Side-chain swaps in a nanobody designed against a Devosia gene transfer agent family protein

The target is a gene transfer agent family protein from Devosia, or possibly one domain of it: MHNAFFGDRERDFSLTPHLIPELEKLTGKEIAAIIEGTRRMGYAEMVHAVRLGLIGAGAHPQEAAELVQTYVEAHPLGELHLLALNILTDLWTGTSEGVTDEVAA

The starting nanobody, numbered sequentially along the chain and not by an antibody scheme, is: QVQLQESGGGLVQPGGSLRLSCAASGRISRNNIMSWFRQAPGKEREFVAVAYRGNIFTFYADSVQGRFTVSRDDAKNTVYLQMNSLKPEDTAVYYCAIDDGSSFREEDLYWGQGTQVTVSS

All structures here are predicted, and every statement about binding is drawn from them, with nothing measured.

The first variant makes the swap S102->G in the binder's CDR3, where the serine only grazes target H2 and N86. It is predicted to bind better and becomes the best design so far. The binder shifts on the target, and the backbone of G102 hydrogen-bonds to N86. Binder R30 gains a salt bridge with target D90 and binder N32 a hydrogen bond to N86, while the backbone of binder I56 loses its bond to target R39. Removing the side chain probably lets the loop settle closer to the helix carrying N86 and D90.

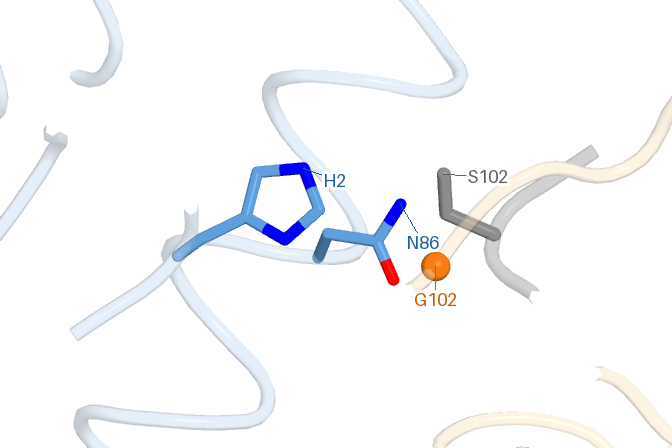
S102->G beside target H2 and N86, with the old side chain in gray, the new residue in orange and target residues in blue. The close-ups each come from a single predicted structure, whose polar contacts are dashed; the description keeps to bonds found in a majority of the models.

With G102 in place, the next swap is R30->L in CDR1. The arginine hydrogen-bonds to the backbone of target M1, lies against H2 and pairs with D90. The predicted effect is strongly negative, and the model no longer places the binder with confidence. Leucine offers neither a charge nor a side-chain hydrogen-bond donor, so it presumably cannot link the target's N-terminus to D90.

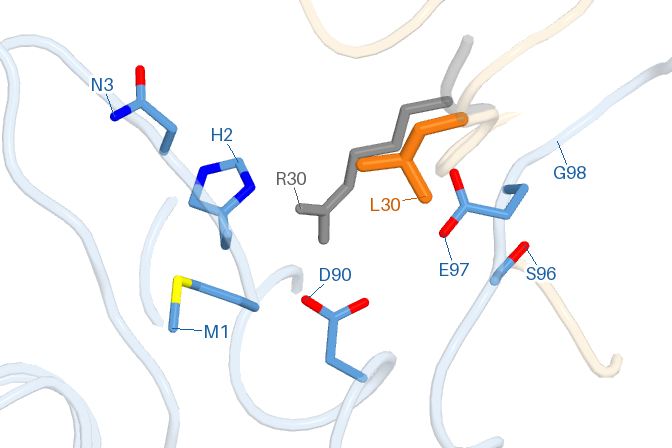
R30->L laid onto the earlier design's pose, near target M1, H2 and D90.

In CDR2, F57->Y adds a hydroxyl to a ring that rests against target I35, R39, L85 and L88. This variant is predicted to bind far worse, with no dependable bound arrangement. The patch is largely hydrophobic and may have neither room nor a good partner for the extra polar group.

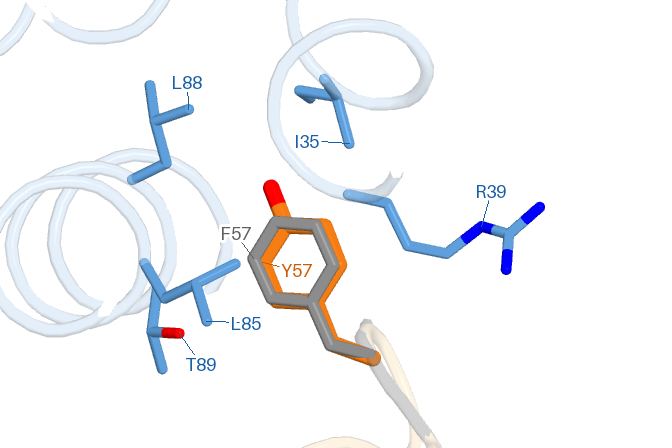
F57->Y laid onto the earlier design's pose, among target I35, R39, L85 and L88.

F57->N replaces the same ring with a short amide facing I35, R39, L85 and L88 of the target. The swap is predicted to be very harmful, and the binder's position becomes uncertain. Asparagine would cover much less of the nonpolar surface and bring polar atoms to a place poorly suited to them.

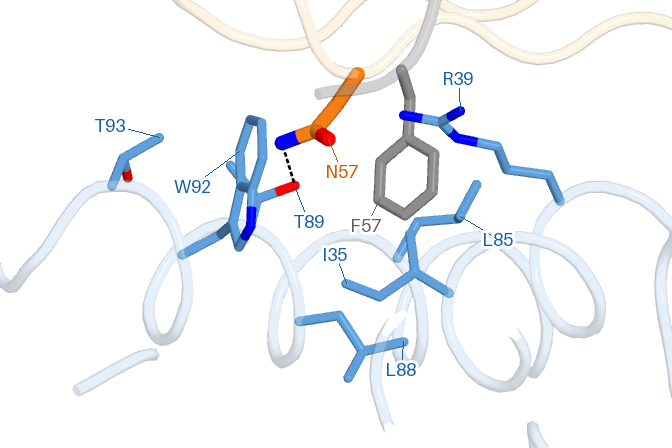
F57->N with target I35, R39, L85, L88 and W92.

The neighboring CDR2 phenylalanine, which contacts target R39, H81 and L85, is changed by F59->L. Predicted binding is much worse, and no reliable complex emerges. Leucine is still hydrophobic, so the loss suggests that the reach or flat face of the ring matters. Aromatic rings can lie favorably against arginine and histidine side chains in a way that leucine cannot match.

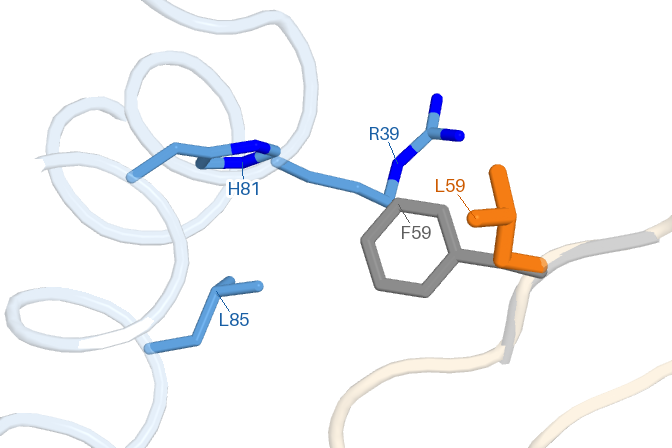
F59->L laid onto the earlier design's pose, next to target R39, H81 and L85.

Y52->R alters a CDR2 tyrosine that leans on target L85. It is predicted to be strongly deleterious, leaving the docking unresolved. A flexible, charged side chain is probably a poor substitute for a ring against leucine, and it would add positive charge right beside the binder's own R53.

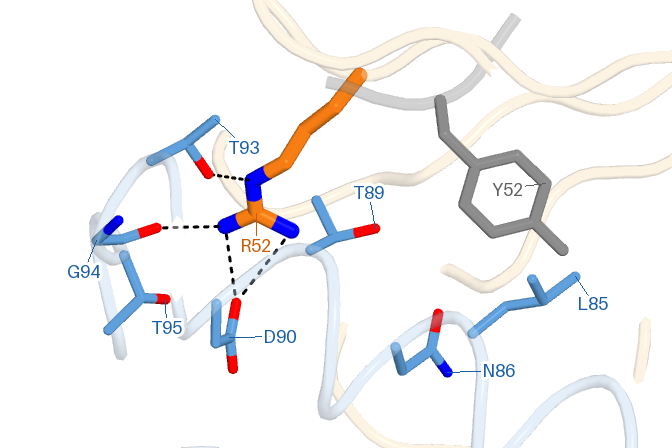
Y52->R near target L85, N86, T89 and D90.

R30->S puts a small polar residue in place of the CDR1 arginine that reaches target M1, H2 and D90. The variant is expected to bind far worse, and the model cannot settle on where it sits. Serine can form hydrogen bonds, but it is short and uncharged. Taken with the leucine result, this suggests that the position depends on arginine's combination of length and positive charge.

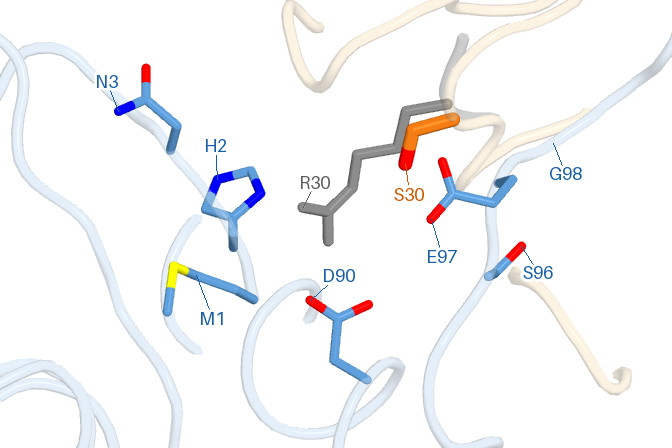
R30->S laid onto the earlier design's pose, near target M1, H2 and D90.

G102->T gives a branched side chain to the CDR3 position whose backbone bonds to target N86. The predicted effect is large and negative, with no trustworthy placement of the binder. Glycine now leads both serine and threonine here, which fits a close approach with little room for a side chain, or a backbone shape that glycine adopts most easily.

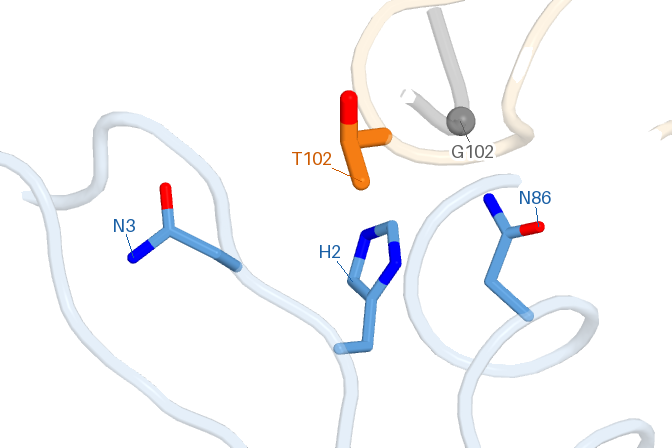
G102->T laid onto the earlier design's pose, beside target H2, N3 and N86.

F57->Q sets a longer amide where the binder's ring meets target I35, R39, L85 and L88. Binding is predicted to be far worse, and the modelled complex is again unreliable. Glutamine's extra reach over asparagine does not appear to make up for a polar tip and a missing ring.

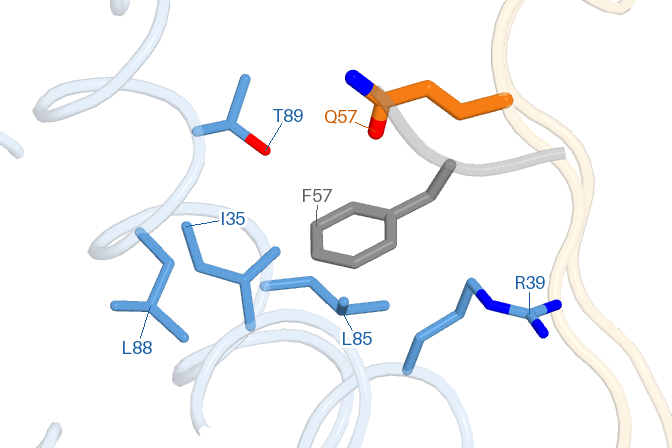
F57->Q among target I35, R39, L85 and L88.

S29->Y enlarges a CDR1 residue that only brushes target E97 and G98. This swap is predicted to be harmful. The tyrosine finds no lasting partner. Binder Y52 gains contact with target T89 and the backbone of binder T58 bonds to target R39, but the R30 salt bridge with D90, the N32 bond to N86 and the packing of binder R53 on T89 all disappear. The bulky ring may nudge CDR1 away from its polar partners.

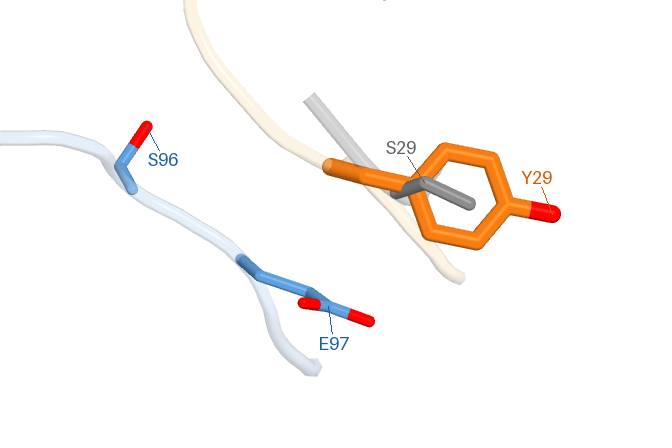
S29->Y near target S96 and E97.

In the binder's CDR3, G101->S changes a glycine that makes only glancing contact with target H2 and N3. The variant is predicted to bind worse. The serine merely grazes H2, and although binder Y52 picks up target T89, the binder again loses the links from R30 to D90, N32 to N86 and R53 to T89. Seeing the same losses after swaps in two different loops suggests that this polar network is easily disturbed and contributes to the fit.

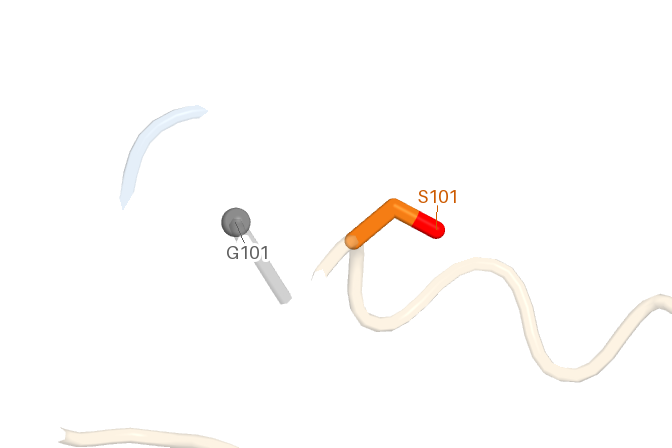
G101->S, with no target residue close enough to be drawn.

G26->K places a long, charged side chain at the start of CDR1, where the glycine lightly touches T100, D101 and V103 in the target's tail. It is predicted to be highly deleterious, and the binding mode becomes uncertain. Such faint contacts do not explain so large a loss. One possibility is that the loop needs glycine's backbone freedom to keep its shape.

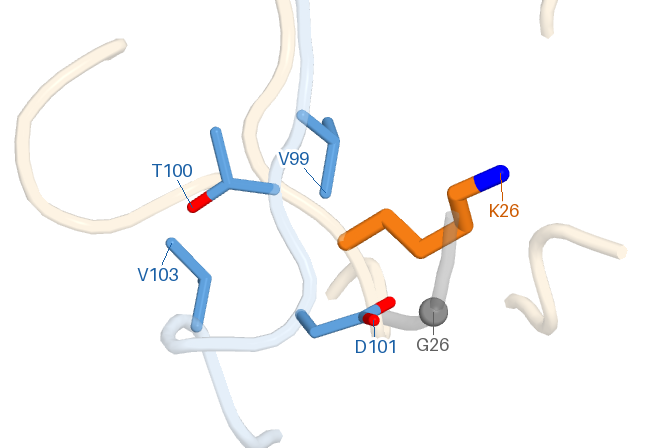
G26->K laid onto the earlier design's pose, near target V99, T100, D101 and V103.

N32->D turns the CDR1 amide that hydrogen-bonds to target N86 into an acid of nearly the same shape. The predicted effect is sharply negative, and no convincing bound structure is found. Aspartate gives up the amide's hydrogen-bond donor and brings a negative charge close to target D90, where repulsion is likely.

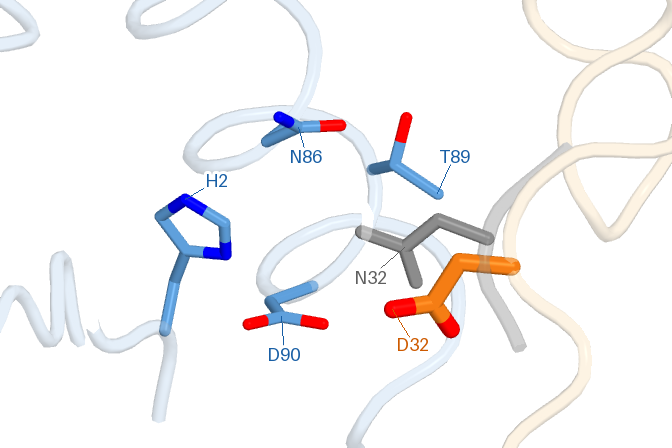
N32->D beside target H2, N86, T89 and D90.

F57->L offers a smaller hydrophobic side chain in place of the ring against target I35, R39, L85 and L88. This variant is predicted to bind much worse, with the binder's placement left in doubt. Being nonpolar is apparently not enough here, and the patch seems to need the size and shape of phenylalanine.

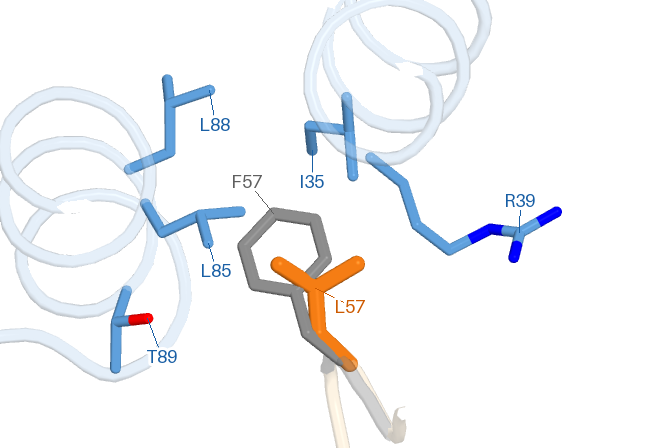
F57->L laid onto the earlier design's pose, among target I35, R39, L85 and L88.

N32->Q lengthens the binder amide that bonds to target N86 by one methylene. The swap is predicted to be beneficial, and it joins G102 in the best design so far. Q32 hydrogen-bonds to both the side chain and backbone of N86, reaches D90 as well, and rests against T89. Binder Y52 also gains contact with T89. The longer neutral amide can probably donate a hydrogen bond to the same acid that would repel aspartate.

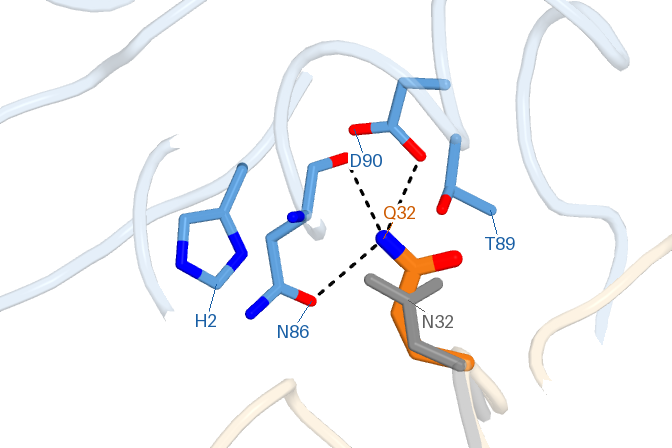
N32->Q beside target H2, N86, T89 and D90.

On this background, F57->R exchanges the ring that contacts target I35, R39, L85 and L88 for a long, basic side chain. It is predicted to be severely harmful, and the model gives no firm position for the binder. The charge would sit among hydrophobic residues and near the like-charged R39. With tyrosine, asparagine, glutamine and leucine also faring badly, a close fit to a plain aromatic ring is the simplest reading.

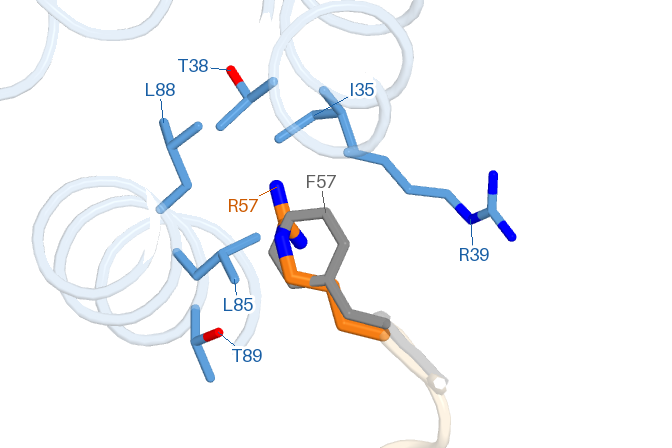
F57->R laid onto the earlier design's pose, near target I35, T38, R39, L85 and L88.

I28->L moves the branch point of a CDR1 side chain. The isoleucine packs against target V99, and their backbones share a hydrogen bond. The variant is predicted to bind far better and becomes the best design so far. L28 keeps no consistent contact with the target, so its contacts do not explain the gain. Leucine may suit the shape of CDR1 better, or releasing the target's tail may help the rest of the interface settle.

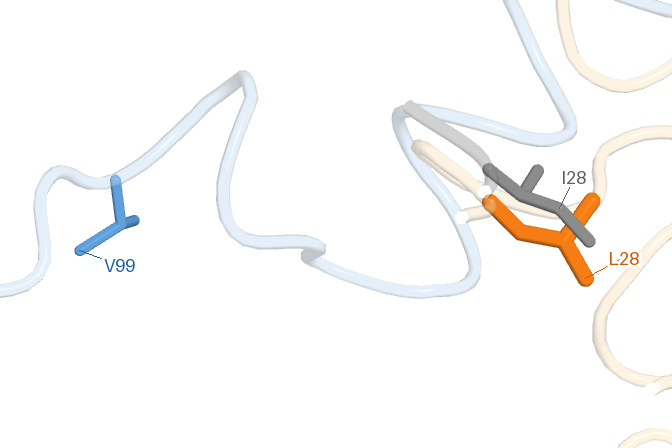
I28->L next to target V99.

The best design overall carries I28->L, N32->Q and S102->G. It is predicted to bind far better than the start, with a confidently modelled interface, and its sequence is: QVQLQESGGGLVQPGGSLRLSCAASGRLSRNQIMSWFRQAPGKEREFVAVAYRGNIFTFYADSVQGRFTVSRDDAKNTVYLQMNSLKPEDTAVYYCAIDDGGSFREEDLYWGQGTQVTVSS

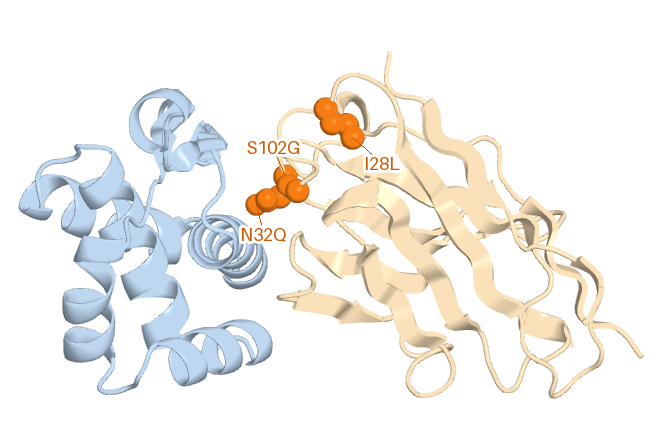
The whole final complex, with the target in pale blue, the binder in pale orange and the side chains that differ from the start as orange spheres.

Against this target, the predictions favor a binder that covers a hydrophobic patch on the helices and engages the polar residues beside it. CDR2 supplies most of the cover, with F57 on target I35, R39, L85 and L88, F59 on R39, H81 and L85, and Y52 on L85 and T89. Every tested replacement of these rings is predicted to be very harmful, including tyrosine at 57. Binder I56 adds packing on target I35, T89 and W92, and binder F104 on L82 and N86, though neither was varied.

The polar side centers on target N86 and D90. The predictions favor a long, positive arginine at binder position 30 to join D90 to M1 and H2, and a neutral glutamine at 32 to reach N86 and D90. The untested binder R53 also pairs with D90 and bonds to target T93. Glycine is preferred at binder positions 101 and 102, whose backbones bond to target H2 and N86 in the final design. At the edge of CDR1, the models favor keeping G26 and a small residue at 29, and prefer leucine at 28 even though the contact with target V99 is lost. They argue against an acid at 32, added side chains on these glycines, and charged, polar or smaller substitutes for the CDR2 rings.